User: Which surface of the target, a TerB family tellurite resistance protein from Bacteroidota, does this 77-residue minibinder cover?

Target: MNFFNPIKEKMNEKLSLLKELIKLSRVDKEVRDEEYQFLVIIAKTLGISNQELDDIFKKYIEFTPPKLEPHRILQFQRLVLLANVDLELDKKELSHLKKAGFLLGLREEAINKVIQEMHNHERGLIPEKILIDIFKVFHN

Starting binder: MSEKEYIKFMRELSEYYQEIMEILRKNLEKAKEEGDEDDIDNLFYNMPDEDRDRALELTKKFLVVFEEFDEKLEESQ

The predicted pose of the binder on its target:
Amino acid sequence: MNFFNPIKEKMNEKLSLLKELIKLSRVDKEVRDEEYQFLVIIAKTLGISNQELDDIFKKYIEFTPPKLEPHRILQFQRLVLLANVDLELDKKELSHLKKAGFLLGLREEAINKVIQEMHNHERGLIPEKILIDIFKVFHN
Amino acid sequence: MSEKEYIKFMRELSEYYQEIMEILRKNLEKAKEEGDEDDIDNLFYNMPDEDRDRALELTKKFLVVFEEFDEKLEESQ
């Protein structure tokens, strides 16, 4: 068995997931030019061919959110930080991030609380304990 | 996953991603101002060696942290 083949397929799945997270983070669901170039660098780093990268962009991948809701909240925080390098969110970006949180399986009230709480923390980095407490309040 | 581990992973991911995007945006803007479609399409191969090497180094670090975060999250069931 060639271990490099399973590792390469696992990395293709990670690249595809990262591409979908980037698209989900944008209001227009488009990958920006610099984000695309980042994915090209990742593809080269992982030994993914240009044809495989093209296939990844043509393929729609339906998200499967993490099973545990605290992990969904953590994924939402990660997505927000990746999408907003300066951590400044205008009204249009906030509306889009609410949609992304909903697609991750979070309830709107929890999403709103997370976004509100980000303003109380340096660089928008909410401690995990606070994120989990928000989730417990809106578990339904 | 402990609160310290979560904050560490998120900070590292954010810092690597920010610097990568700054390098790529700077070089994309430069190529667009010069009107060179080949430089835009092949940015990674045509940007200055220093920027390319740094972006590659940061991307490798980003991928290590990204993978480690997912593994730790799954182990913390």

Reply: It covers a mostly helical face, where the target's F38, I41, I42, L74, L81 and V85 offer hydrophobic surface and K14, D33, E34 and R78 offer charges. All structures and binding effects here come from prediction, so they are plausible estimates rather than measurements.

User: Take M1Q+M21A+L43I. Binder M1 grazes target E128, M21 rests on E34 and F38, and L43 meets Q37. How should this mutant rank against the start?

Reply: Lower in predicted binding, with no reliable placement on the target. Alanine may leave a gap over target F38, but the three mutations cannot be judged separately.

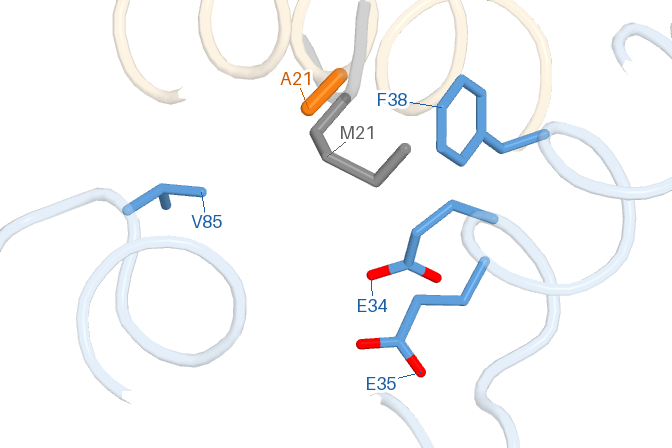
M21A near target E34, F38 and V85, with the old side chain gray, the new one orange and target residues blue. Each close-up shows one of several predicted models, with close polar atoms joined by dashes; the text follows the consensus of the predictions, so the two can differ.

User: Binder D70, in helix 3, forms salt bridges with target K14 and R78. Should D70E bind worse than the start?

Reply: Yes, it is predicted to, and its position is uncertain. Glutamate keeps the charge, so its extra length may be what spoils the fit.

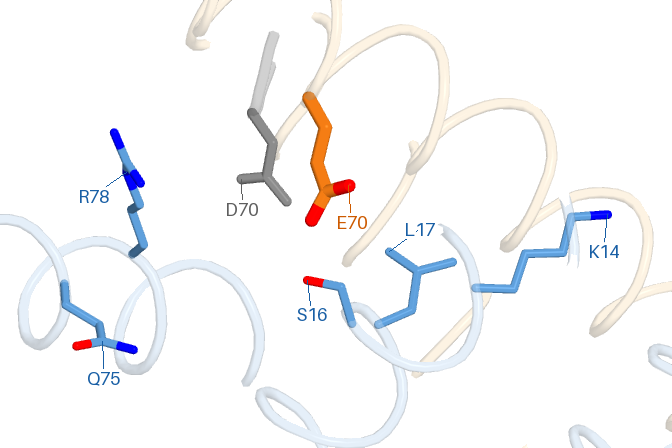
D70E near target K14 and R78.

User: Binder M10, in helix 1, lies against target Q77, R78 and L81. Does M10L outperform the start?

Reply: Yes, in the prediction, so it becomes the best design so far. Leucine keeps target Q77 and L81 but leaves R78, while binder E67 comes to rest on target K14. A less flexible hydrophobic side chain may settle more readily here.

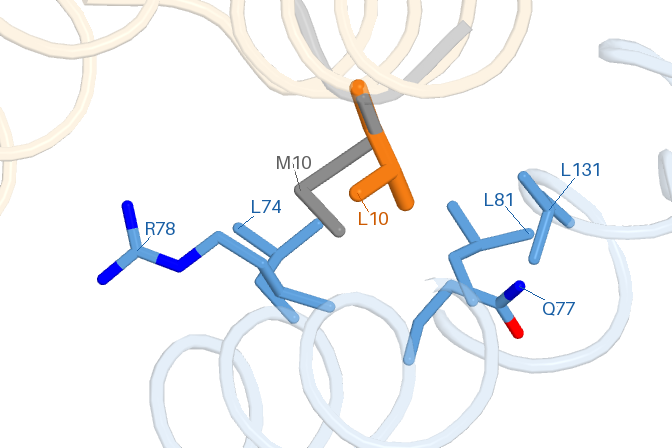
M10L near target Q77, R78 and L81.

User: With M10L carried forward, binder D70 pairs with target R78. Where does D70S rank?

Reply: Far below the best design so far in predicted binding, without a dependable pose. Serine cannot form the salt bridge, which probably helps anchor helix 3.

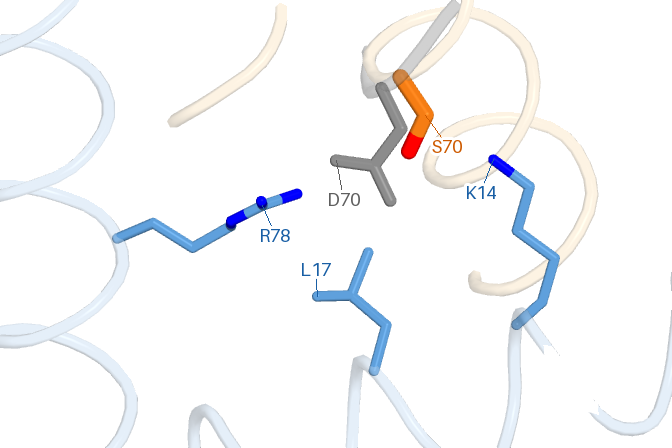
D70S near target K14 and R78.

User: Binder L24, in helix 1, nestles among target E34, Q37, F38 and I41. Should L24R weaken binding?

Reply: Yes, a large loss is predicted, and no clear binding arrangement emerges. Despite the nearby target E34, a long, charged side chain probably suits the greasy F38 and I41 poorly.

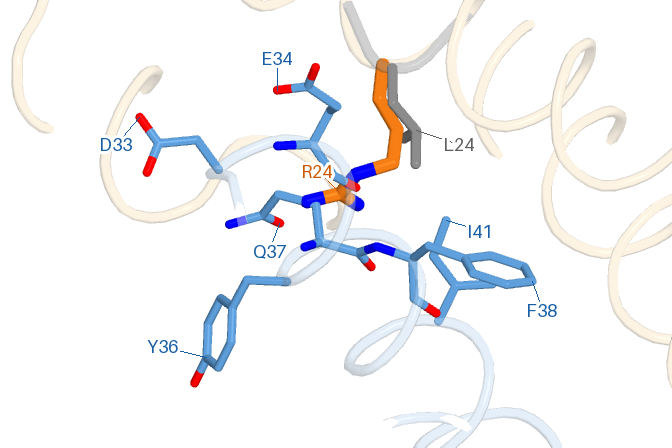
L24R near target E34, F38 and I41.

User: Does Y17I+Q18I+F69H beat the best design so far? Binder Y17 covers target F38, L82 and V85, Q18 brushes N84, V85 and R123, and F69 lies on L74 and R78.

Reply: No, it is expected to bind far worse and cannot be placed with confidence. Replacing the large tyrosine and phenylalanine rings may strip away hydrophobic cover, though no single mutation can be blamed.

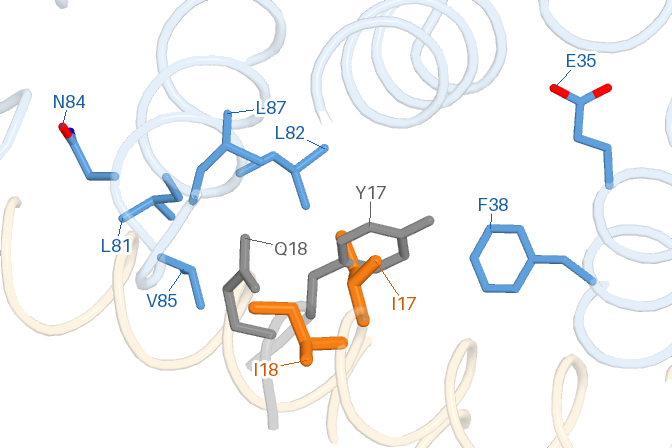
Y17I and Q18I near target F38, L82 and V85.

User: Binder F66, in helix 3, sits against target L18, L21 and R78. How does F66I rank?

Reply: Below the best design so far in modelled binding, with its pose unresolved. Isoleucine is hydrophobic too, but probably lacks the ring's reach and flat face.

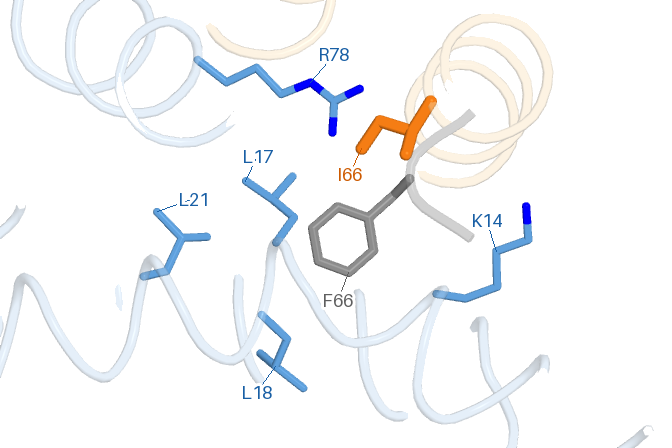
F66I near target L18, L21 and R78.

User: Should D70L, at the binder aspartate that pairs with target R78, bind worse?

Reply: Yes, far worse by prediction, and without a trustworthy pose. Together with the glutamate and serine results, this suggests that both negative charge and short length matter in this arrangement.

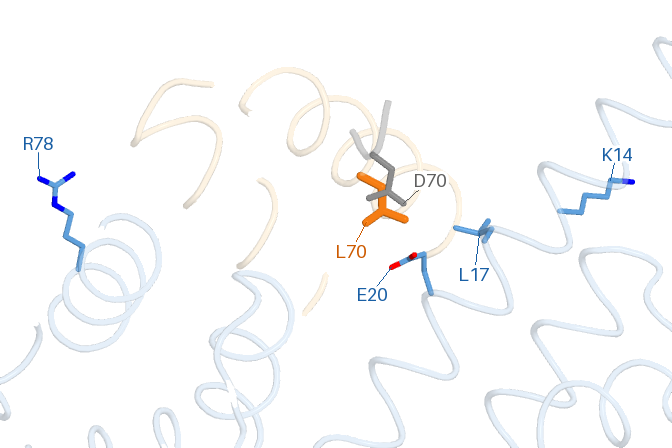
D70L near target K14 and R78.

User: Binder L56, in helix 3, only skims target I41 and T45. Does L56D outperform the best design so far?

Reply: No, it is predicted to underperform. Aspartate just brushes target T45, and binder E67 loses target K14. A charge beside hydrophobic I41 may be costly, although such light contacts explain little.

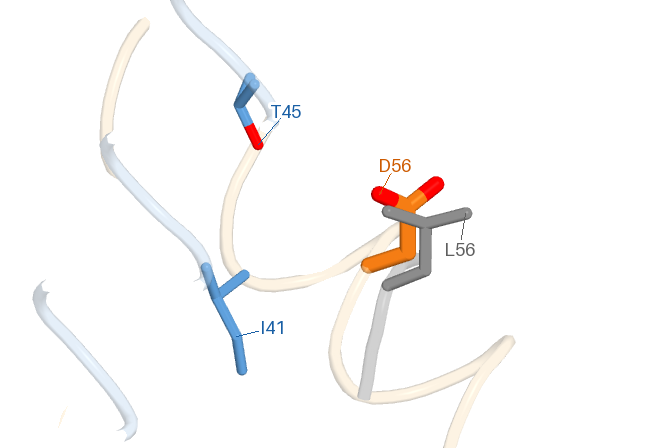
L56D near target I41 and T45.

User: Binder F44, in helix 2, leans on target I41. Where does F44Y stand?

Reply: About level in predicted binding, so it is not kept. Tyrosine holds target I41 and adds K44, while binder D70 regains its salt bridge with target K14. The retained ring presumably does the same job.

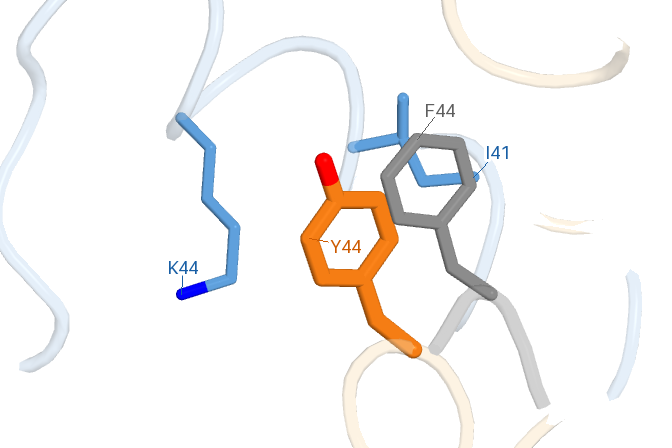
F44Y near target I41 and K44.

User: Binder E67, in helix 3, rests against target K14. Should E67V bind worse than the best design so far?

Reply: Yes, the expected drop is large, and the binder's placement is doubtful. Valine removes a negative charge near the target's lysines and favors helices less, and either could matter.

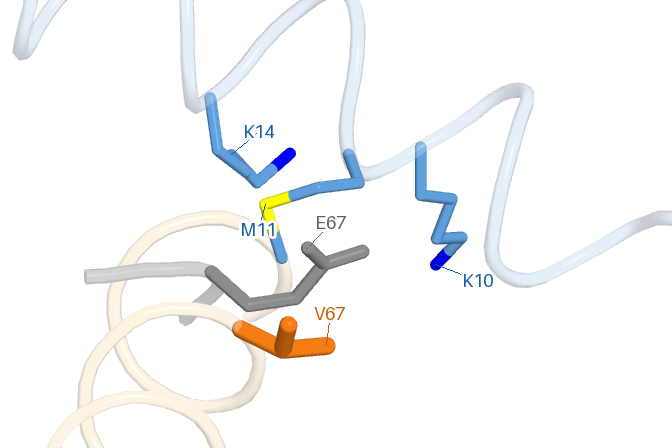
E67V near target K10 and K14.

User: Does E3S+L10M+S14N do better? Binder E3 grazes target F135 and H139, L10 contacts Q77 and L81, and S14 lightly meets L81 and L125.

Reply: No, its predicted binding is weaker. Serine finds no lasting partner, methionine keeps only target L81, and asparagine just brushes that residue. This fits the earlier preference for leucine at binder position 10, but the other mutations may contribute.

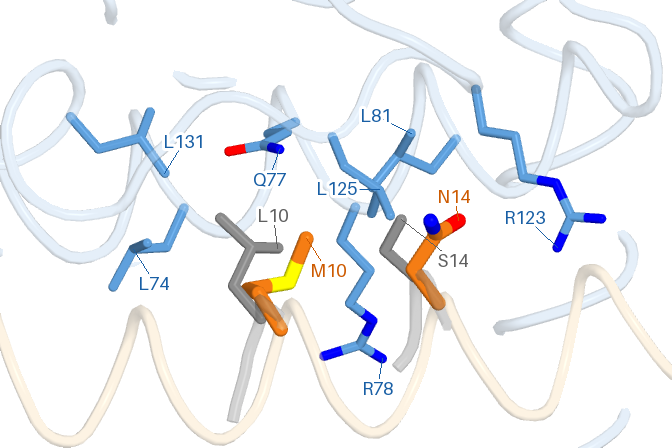
L10M and S14N near target Q77, L81 and L125.

User: Binder F69, in helix 3, lies across target L74 and R78. How should F69I rank?

Reply: About even in computed binding, so phenylalanine stays. Isoleucine keeps target L74 and lets go of R78, while small contacts shift elsewhere. A hydrophobic side chain may be enough here, with or without a ring.

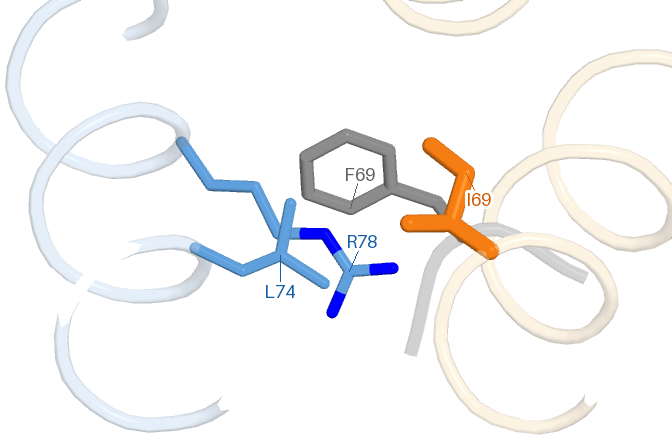
F69I near target L74 and R78.

User: Should K32R+F62Y+F66Y bind worse? Binder K32 pairs with target D33, F62 touches L18 and F38, and F66 touches L18, L21 and R78.

Reply: No, it is predicted to bind far better and becomes the best design so far. The pose shifts. Binder R32 forms salt bridges with target D33 and E34, Y62 keeps F38, and Y66 lies against L17, H71 and L74, hydrogen bonding to H71 and Q75. Binder E3 also gains salt bridges with target K129 and K136, though it nears the like-charged D133.

A ring tipped with a hydroxyl plausibly suits the mixed surface around binder position 66, but the credit belongs to the three mutations together.

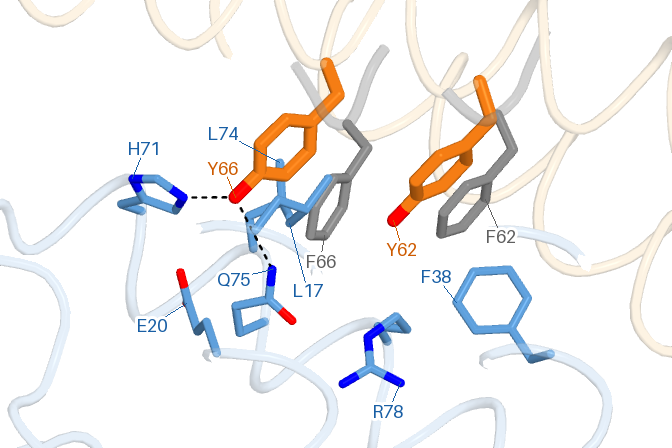
F62Y and F66Y near target F38, H71, L74 and Q75.

User: With those three carried forward, binder I20 in helix 1 touches target F38. Does I20V outperform that design?

Reply: Yes, it is predicted to, making it the best design so far. Valine still touches target F38. Binder Y17 gains a hydrogen bond to target E35 and contact with L82, and binder T59 returns to target F38, while a few other contacts lapse. The smaller side chain may let its neighbors settle closer.

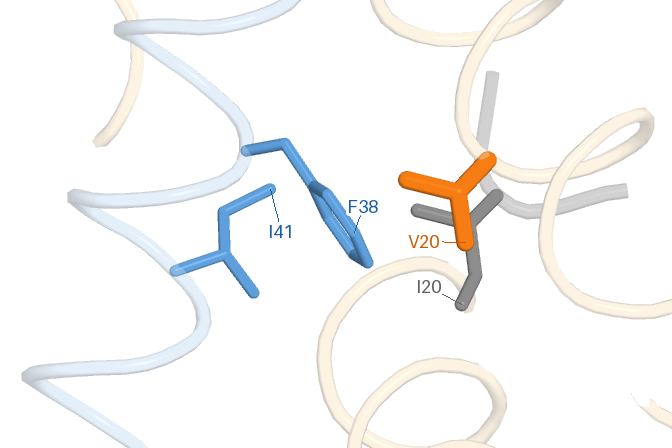
I20V near target F38 and I41.

User: In this design, binder F44 contacts both I41 and K44 of the target. How does F44Y rank here?

Reply: Lower in predicted binding, so it is dropped. Tyrosine touches the same residues, but binder Y66 loses its hydrogen bond to target H71, and binder L10 and Y17 lose target Q77 and L82, respectively. The local contacts do not explain this, but a mutation that is neutral in one pose may be costly in another.

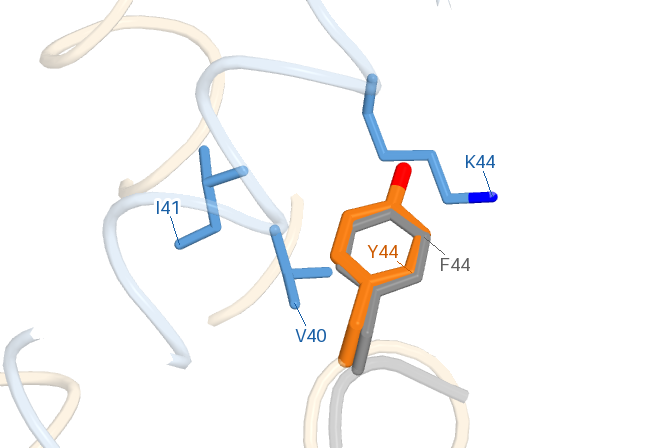
F44Y near target I41 and K44.

User: Binder L24 now sits against target Q37, F38 and I41. Should L24Q bind worse than the best design so far?

Reply: Yes, weaker binding is expected. Glutamine hydrogen bonds to the backbone of target Q37 and still meets I41, but loses F38. Binder T59 also leaves target F38, and binder Y66 leaves target E20. As with arginine, a polar side chain seems a poor trade for leucine's hydrophobic fit.

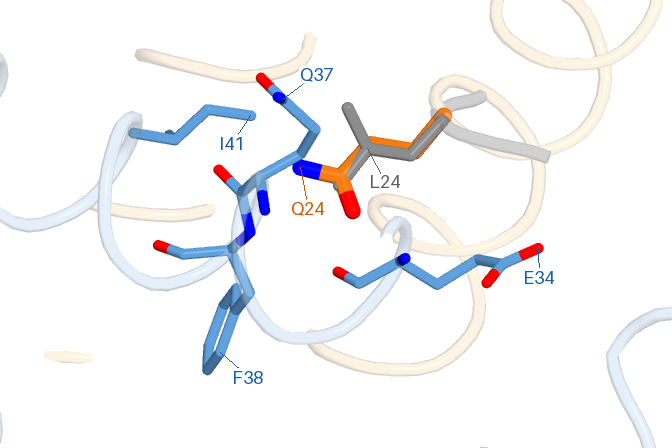
L24Q near target Q37, F38 and I41.

User: Which design comes out best overall?

Reply: The one carrying M10L+I20V+K32R+F62Y+F66Y. It is predicted to bind far better than the start, with a confidently modelled interface.

Final binder: MSEKEYIKFLRELSEYYQEVMEILRKNLEKAREEGDEDDIDNLFYNMPDEDRDRALELTKKYLVVYEEFDEKLEESQ

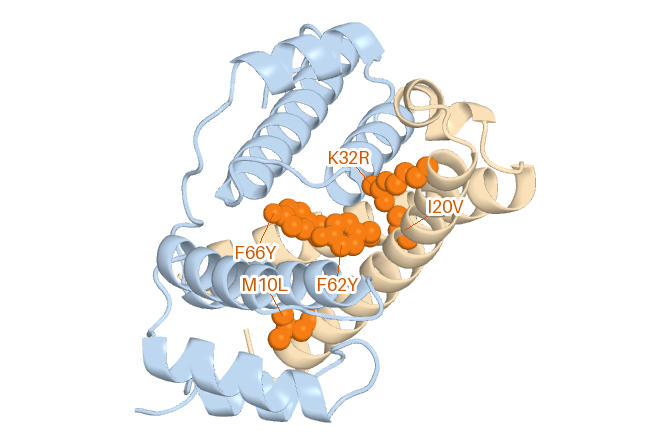
The whole final complex, with the target pale blue, the binder pale orange and the side chains that differ from the start as orange spheres.

User: What does this target want from a binder?

Reply: The predictions favor hydrophobic cover over target F38, I41 and I42, supplied by binder Y17, V20, M21, L24, F44, T59, Y62 and L63. Within that cluster, they prefer leucine at 24, the smaller valine at 20 and, in the final pose, phenylalanine at 44. Near target L74, they favor leucine at binder position 10 and a ring at 66, where tyrosine also hydrogen bonds to target E20, H71 and Q75.

Around the rim, the favored design pairs opposite charges: binder E3, R11, E22 and R32 meet target K129, E128, R123 and D33, respectively, though none of these pairs is tested alone. Binder E67 and D70 resist the replacements tried in the earlier pose. In the final one, however, D70 lies near the like-charged target E20, so its value there is uncertain.

The predictions argue against polar or charged side chains at binder position 24, aspartate at 56 and losing the ring at 66. They also caution against assuming that a result carries over once the pose shifts.